Shaping a nanobody against a Corynebacterium DUF3107 protein

The target was a DUF3107 family protein from Corynebacterium, or possibly one domain of it. Its site combined a set of beta strands with a loop near the C-terminus.

Target sequence: MSVDIKIGFVGSQRELAIASREERDALNNKISAALTADGESVLELDDTVGHRYLIRTSRIAWVEVGEGHSRQVGFIGN

Starting nanobody: QVKLQESGGGLVQPGGSLRLSCASSVPLSSLDAMGWYRQAPGKQRELVAGIYSSGSTEYADSVKGRFTISRDDAKNTVFLQMNSLTTEDTAVYYCNAIERRGGAAFAYWGQGTQVTVSS

Structure prediction before any mutation:
């Protein structure tokens, strides 16, 4: 089972969806801490195949943490 | 970076037809999927139609038989042919493209084109 994380970026028409194997509560805590940190901060997320994403929190507009599946092609939807 | 530009929206009477176009700044073969979403006032954005790199297509139940998604690789463009339009089809239509990498996907969105079905 994986947790889907969707990230919207400031001033961008691009979204990033990451399937994570981390526990949902751990993800919520890490993301919340990163979004509320003072100054420069980086959010680190690992996907289900071992790619790590280092995201500058100043560029994040919103994050959605939801239940989902890693899809081979899938559309990032509602 | 993928940039998408929609066109073809407008005002049309019920029963009419429109064709939406979405031009991609990259070859369509470099994308895993493209599609159309729509958002009516006060509603969530919903998938209307998608076309995968395999050529397989997907449609929302509400548009099956009336809408057709297609692609022209030579023009880097995806189309949505919309027939038998009703007022319930009124929405902003967004082009979407998906580029997959490992356990993640990048989604790219166009700015949207308004479709209004009104007598």
């Amino acid at each position: 089972m994986s947790v889907d994380i969707k990230i919207g970026f400031v001033g961008s028409q691009r979204e990033l969806a990451i399937a994570s194997r981390e526990e949902r509560d751990a993800l919520n805590n890490k993301i919340s801490a990163a979004l509320t940190a003072d100054g420069e901060s980086v959010l680190e997320l690992d996907d289900t195949v071992g790619h790590r994403y280092l995201i500058r929190t100043s560029r994040i507009a919103w994050v959605e943490v939801g239940e989902g599946h890693s899809r081979q092609v899938g559309f990032i939807g509602n | 970076q993928v940039k998408l530009q929609e066109s073809g929206g407008g005002l049309v009477q019920p029963g009419g037809s429109l064709r939406l176009s979405c031009a991609s700044s990259v070859p369509l073969s470099s994308l895993d999927a493209m599609g159309w979403y729509r958002q009516a006032p006060g509603k969530q954005r919903e998938l209307v139609a998608g076309i995968y790199s395999s050529g397989s297509t997907e449609y929302a139940d509400s548009v099956k038989g009336r809408f057709t998604i297609s692609r022209d690789d030579a023009k880097n463009t995806v189309f949505l042919q919309m027939n038998s339009l009703t007022t319930e089809d009124t929405a902003v239509y967004y082009c979407n493209a998906i580029e997959r990498r490992g356990g993640a996907a990048f989604a790219y969105w166009g700015q949207g084109t308004q479709v209004t079905v009104s007598s």

Numbering ran sequentially along each chain, without an antibody scheme. All structures and effects on binding described here came from computer prediction, not from laboratory measurement.

At the start, the nanobody's CDR3 loop lay along a target strand, making backbone hydrogen bonds to Glu15, Ala17 and Ala19. Binder Ala33, Tyr37, Leu47 and Ile98 gathered around Phe75 in the target's loop. This design served as the current lead until a variant outperformed it.

Round one combined N96W/G103K in CDR3, and the modelled interaction got far weaker. Binder Asn96 had grazed target Phe75, while Gly103 had used its backbone to bond with target Ala19 and Asp47. No reliable pose emerged, so neither larger side chain could be singled out.

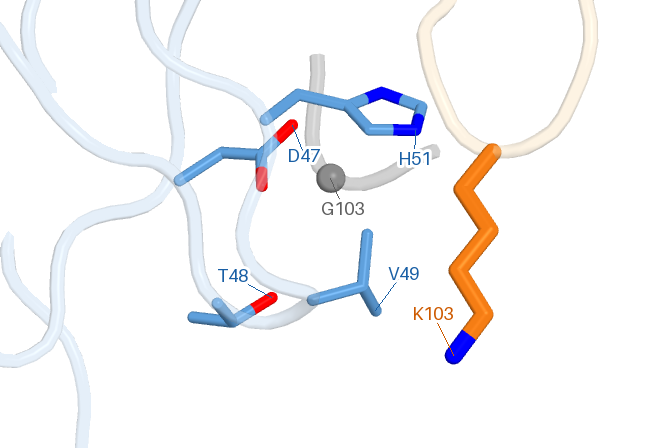
G103K laid onto the earlier pose near target Asp47, Val49 and His51, with the old side chain gray, the new one orange and target residues blue. In every panel, a dashed line is a polar contact in that particular model; the discussion ignores those that don't recur across predictions.

Round two, F106W in CDR3, came out ahead in the prediction and became the current lead. The phenylalanine had rested against target Arg14 and Leu16. Tryptophan kept both and added Phe9 and Glu15, suggesting that its broader ring covered this surface more fully.

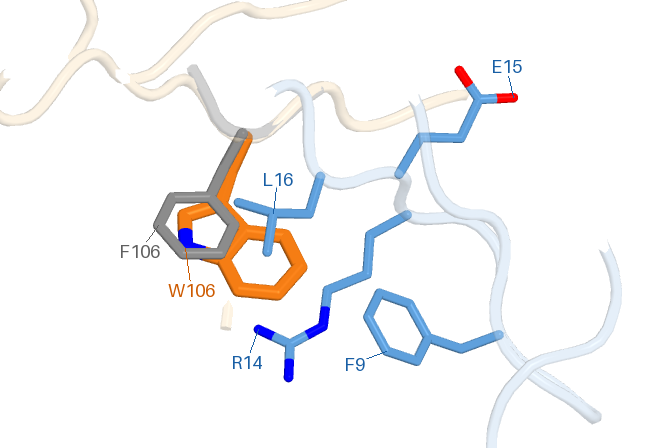
F106W with target Phe9, Arg14, Glu15 and Leu16.

Next door, A105S was predicted to be tolerated, with no real change, and was not kept. Either residue bonded to target Ala17 through the backbone, and the added hydroxyl found no partner on the target.

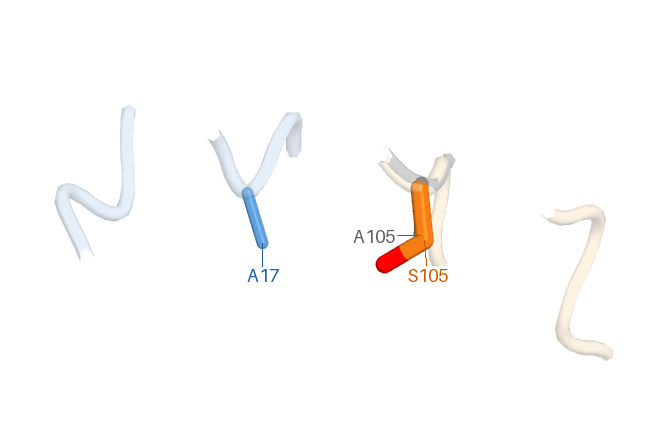
A105S beside target Ala17.

With G103T in round four, the modelled interaction got much weaker. Threonine hydrogen-bonded to target Asp47 and touched Val49, but the backbone bond to Ala19 disappeared. A branched side chain probably could not adopt glycine's close fit against the strand.

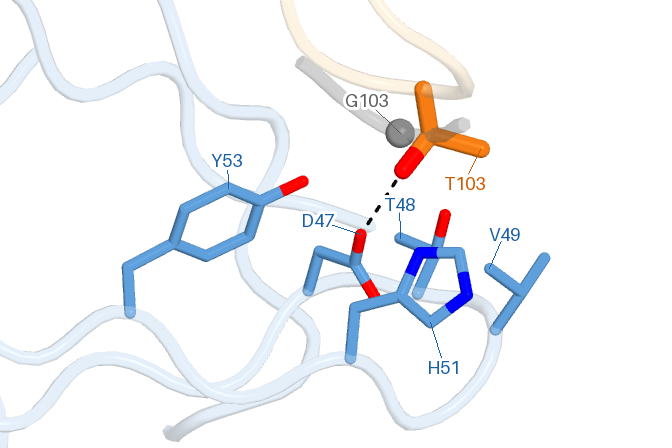
G103T among target Asp47, Val49, His51 and Tyr53.

Round five, G35A/Y52W/E58L/A105P, fell far behind in the prediction. Binder Gly35 and Glu58 had skimmed target Phe75, and CDR2's Tyr52 had bonded to its backbone and packed against it and Ile76. The variant had no trustworthy pose. Proline at 105 lacks the amide hydrogen for pairing with target Ala17, a plausible cause that was not isolated.

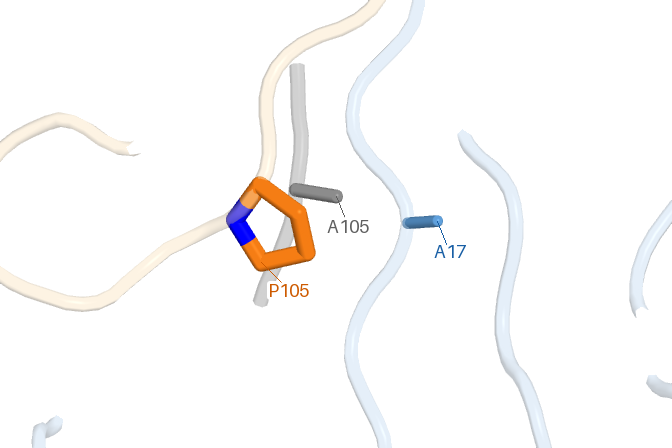
A105P laid onto the earlier pose beside target Ala17.

M34L in CDR1 left the prediction about level, and the current lead stayed. A faint contact with target Phe75 became an equally faint one with Ile76. Binder Ala33 and Tyr52 stopped packing against Phe75, apparently at little cost.

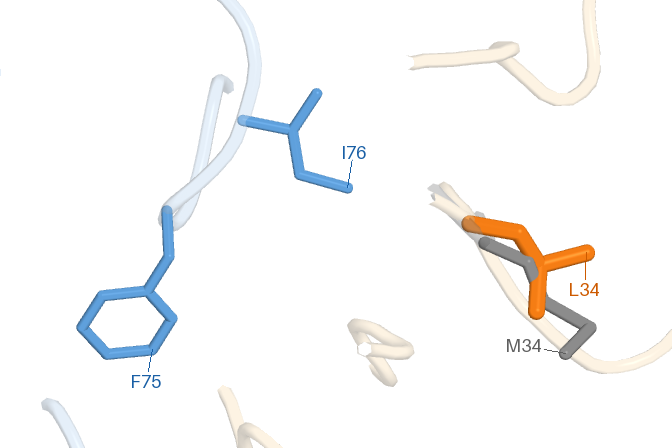
M34L near target Phe75 and Ile76.

Round seven, G103Y, was predicted to be severely damaging. Where glycine had bonded to target Ala19 and Asp47, tyrosine yielded no dependable pose. This lone mutation suggested that the spot could not accommodate a ring.

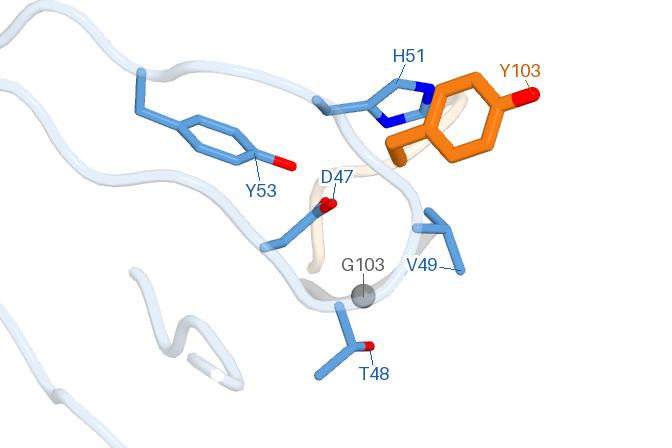
G103Y laid onto the earlier pose near target Asp47, Val49, His51 and Tyr53.

For A33G/G50P/G102V/G103S, the modelled interaction was also far weaker. Binder Ser103 kept the bond to target Ala19, Val102 reached Val49, and Pro50 met Phe75. However, binder position 33 let go of Phe75, and Ala104 of Tyr53. Changing three glycines may have strained the backbone, though the contacts did not settle the cause.

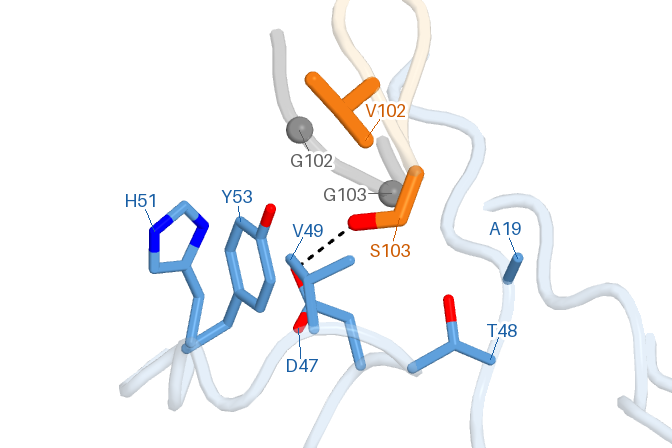
G103S and G102V near target Ala19, Asp47, Val49 and Tyr53.

In round nine, G50F in CDR2 came out behind in the prediction. Glycine had only brushed target Phe75, yet phenylalanine made no lasting target contact, and binder Ala33, Leu47 and Tyr52 all lost their packing on Phe75. The new ring probably crowded the space that held it.

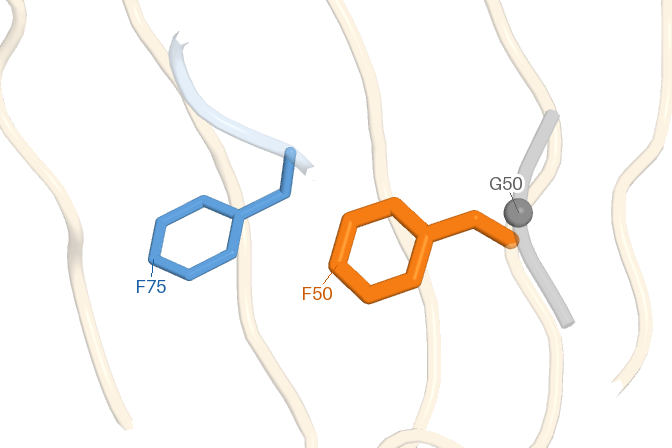
G50F near target Phe75.

D32G/Y52W/G102S/Y108R was predicted to be heavily damaging. Binder Asp32 had made no stable target contact and Gly102 only light ones, while Tyr52 had held target Phe75 and Ile76, and Tyr108 had leaned on Arg14. An arginine there might repel Arg14, but without a credible pose this remained a guess.

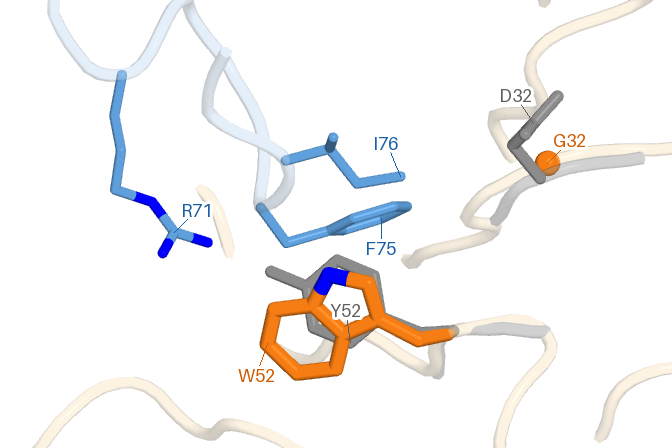
Y52W and D32G laid onto the earlier pose near target Arg71, Phe75 and Ile76.

Round eleven brought Y52P/R101F/A105S/A107Y, which was predicted to be advantageous and became the current lead. Binder Arg101 had hardly reached target Asp47 and Tyr53, whereas Phe101 packed against Leu16 and Tyr53, a natural setting for an aromatic ring. Tyr107 kept the backbone bond to target Glu15 and added contacts with Ala17 and Val73. Pro52 gave up the tyrosine's hold on Phe75 and Ile76. Serine at 105 had been neutral alone, but the gain could not be assigned to any one mutation.

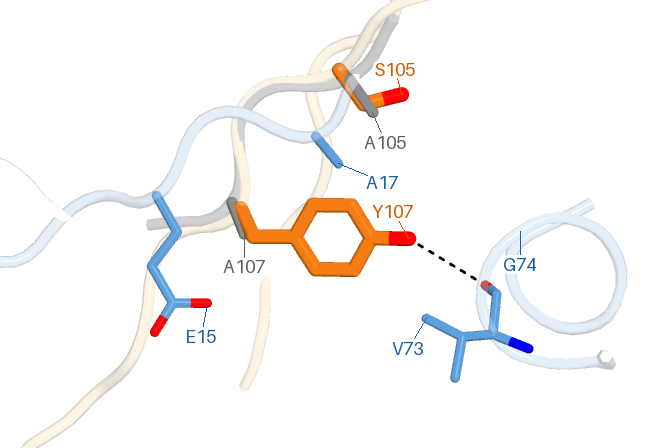
A107Y and A105S with target Glu15, Ala17, Val73 and Gly74.

A104W in CDR3 made the modelled interaction much weaker. Tryptophan retained alanine's contacts with target Ile18 and Tyr53 and added Leu16. But binder Phe101 lost both Leu16 and Tyr53, and Gly103 lost its bond to Asp47, as though the large ring had displaced its neighbours.

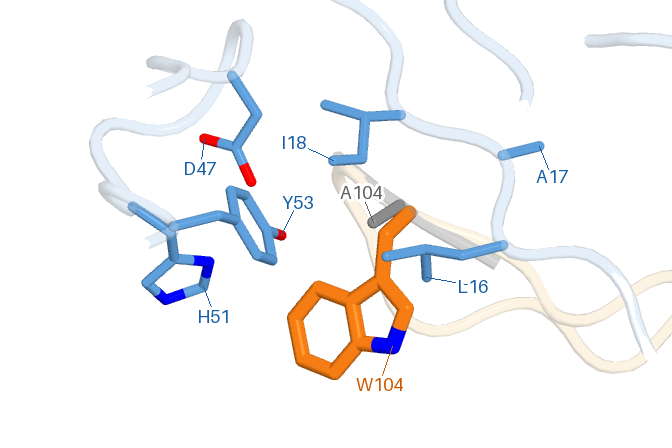
A104W among target Leu16, Ile18, Asp47 and Tyr53.

Round thirteen, P52L/R100N/G103V/A104L, ended far behind in the prediction. The pose shifted, and although binder Leu52 reached target Phe75, Asn100 lacked the arginine's hydrogen bonds to Gly77 and Asn78. Val103 kept the Ala19 bond but not the one to Asp47. Leu104 contacted target Leu16 and Tyr53 while Phe101 lost them, again hinting at competition for space.

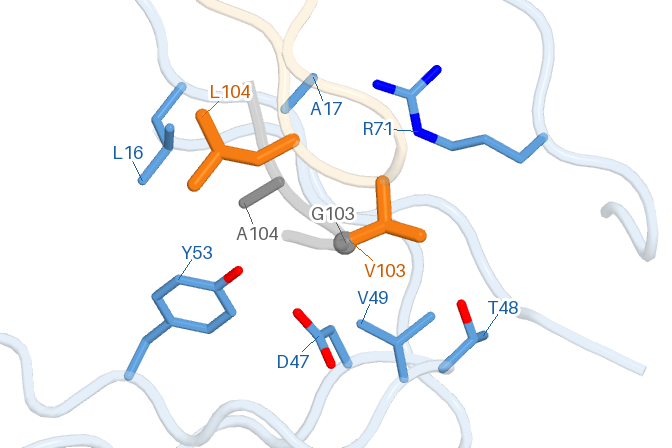
G103V and A104L near target Leu16, Asp47, Val49 and Tyr53.

G102L/Y107D was predicted to be damaging. Binder Leu102 packed against target His51, and Asp107 formed a salt bridge with Lys6. The aspartate also sat close to the negatively charged Glu15 and lacked the tyrosine's contacts with Ala17 and Val73. Repulsion may have offset the salt bridge, though losing the flexible glycine could also have mattered.

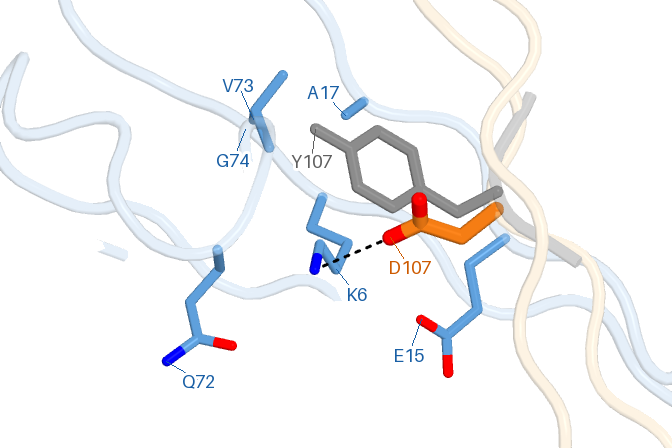
Y107D near target Lys6, Glu15, Ala17 and Val73.

With Y107I/Y108T in round fifteen, the modelled interaction got stronger, and this variant became the current lead. Binder Ile107 kept the backbone bond to target Glu15 without the tyrosine's packing, and Thr108 still touched Arg14. No added contact explained the gain. Both residues are beta-branched and favor extended backbones, so they may have steadied the strand pairing.

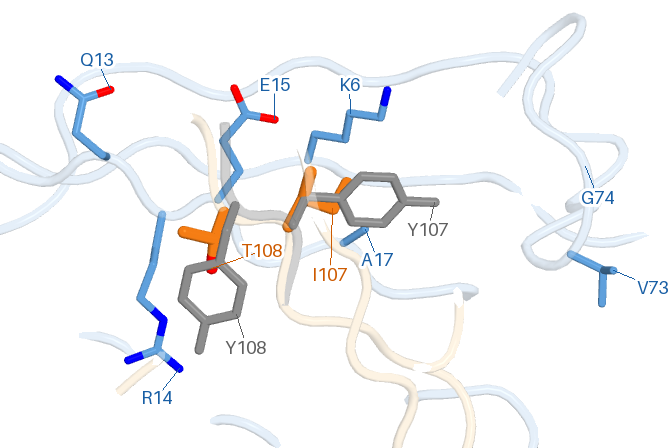
Y107I and Y108T near target Lys6, Arg14, Glu15 and Ala17.

A104V came out behind in the prediction. Valine added target Leu16 to alanine's contacts with Ile18 and Tyr53, but binder Phe101 again lost Tyr53. Even this modest enlargement seemed to be more than the shared space allowed.

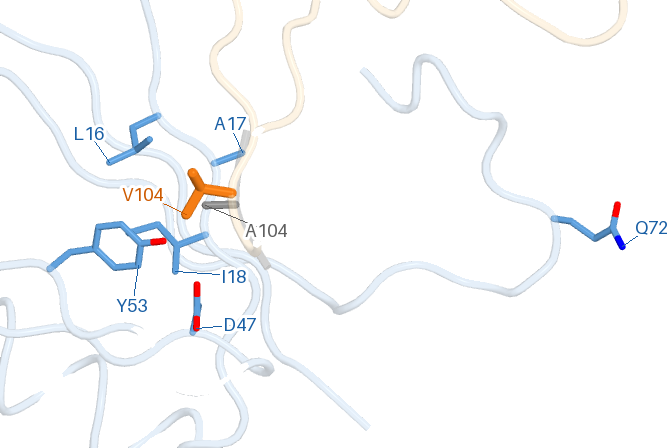
A104V among target Leu16, Ile18 and Tyr53.

Round seventeen, G50Y/N96M/G103W/A104L, was predicted to be strongly damaging. In a shifted pose, binder Met96 packed against target Phe75 and Tyr50 grazed it. Trp103 traded glycine's hydrogen bonds for contacts with target His51 and Tyr53, and Leu104 left Ile18 for Leu16. Binder Phe101 lost Tyr53, and Trp109 lost its backbone bond to target Gln13, suggesting that the combined bulk had loosened both ends of the pairing.

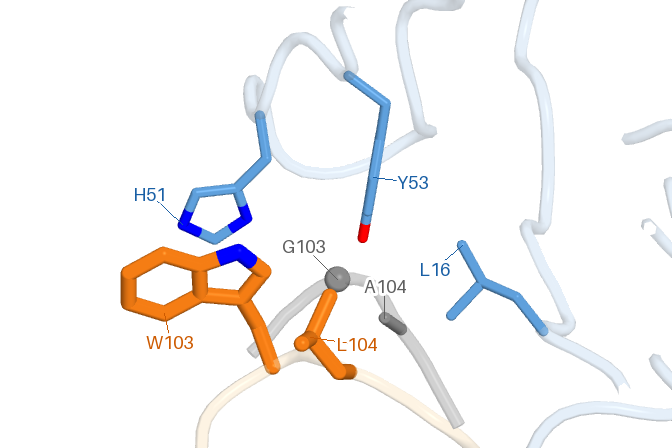
G103W and A104L near target Leu16, His51 and Tyr53, with the old binder laid onto the new pose.

Under P52K/S54D/G103S/S105R, the modelled interaction weakened. Binder Lys52 moved from target Val73 to Phe75, position 54 stayed clear of the target, and Arg105 preserved the Ala17 bond. Ser103 hydrogen-bonded to target Asp47, His51 and Tyr53, but the pose moved, the Ala19 bond vanished and Phe101 left Tyr53. The new polar contacts apparently did not compensate.

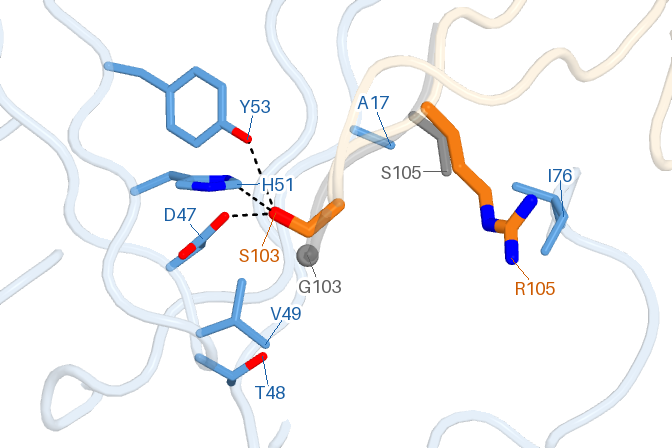
G103S and S105R near target Ala17, Asp47, His51 and Tyr53.

Round nineteen, G102T/S105N, finished far behind in the prediction. Binder Asn105 kept the backbone bond to target Ala17, and Thr102 gained packing on Val49 and a backbone bond to His51. Gly103, however, lost its bond to Asp47. The loop may have been distorted, though the contacts only partly explained so large a drop.

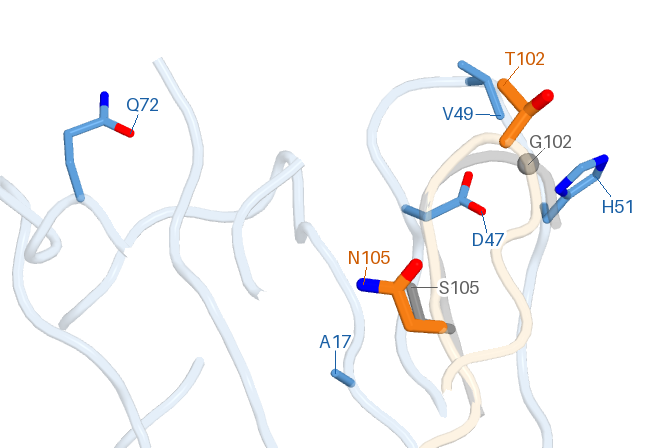
S105N and G102T near target Ala17, Asp47, Val49 and His51.

The best design overall was the one from round fifteen, carrying Y52P/R101F/A105S/F106W/A107I/Y108T relative to the start. It came out far ahead of the starting nanobody in the prediction, with a confidently modelled interface.

Final sequence: QVKLQESGGGLVQPGGSLRLSCASSVPLSSLDAMGWYRQAPGKQRELVAGIPSSGSTEYADSVKGRFTISRDDAKNTVFLQMNSLTTEDTAVYYCNAIERFGGASWITWGQGTQVTVSS

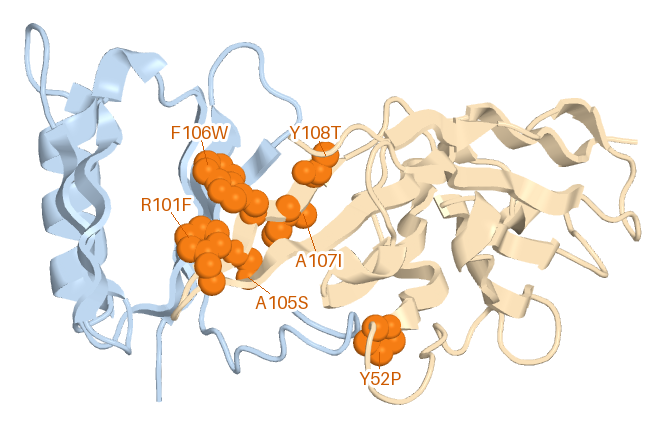
The whole final complex, with the target pale blue, the binder pale orange and side chains that differ from the start as orange spheres.

For this target, the predictions favored a binder that paired with the exposed strand, using the backbones of positions 103, 105, 107 and 109 to meet target Ala19, Ala17, Glu15 and Gln13. They favored glycine at 103 and alanine at 104, where even single replacements were damaging. Alanine or serine served at 105, and glycine looked safest at 102, although it was only ever changed alongside other positions.

Aromatic bulk was favored at binder position 106, where tryptophan covered target Phe9, Arg14, Glu15 and Leu16. Phenylalanine at 101, against target Leu16 and Tyr53, and the beta-branched pair at 107 and 108 were supported only as parts of combinations. Around target Phe75, the predictions favored keeping binder Ala33, Tyr37, Leu47 and Ile98, with Gly50 left small. They argued against crowding those small positions and, less firmly, against proline in the paired strand or a negative charge beside target Glu15. Extra contacts were a poor bargain when they came at the expense of existing backbone bonds or a neighbour's packing.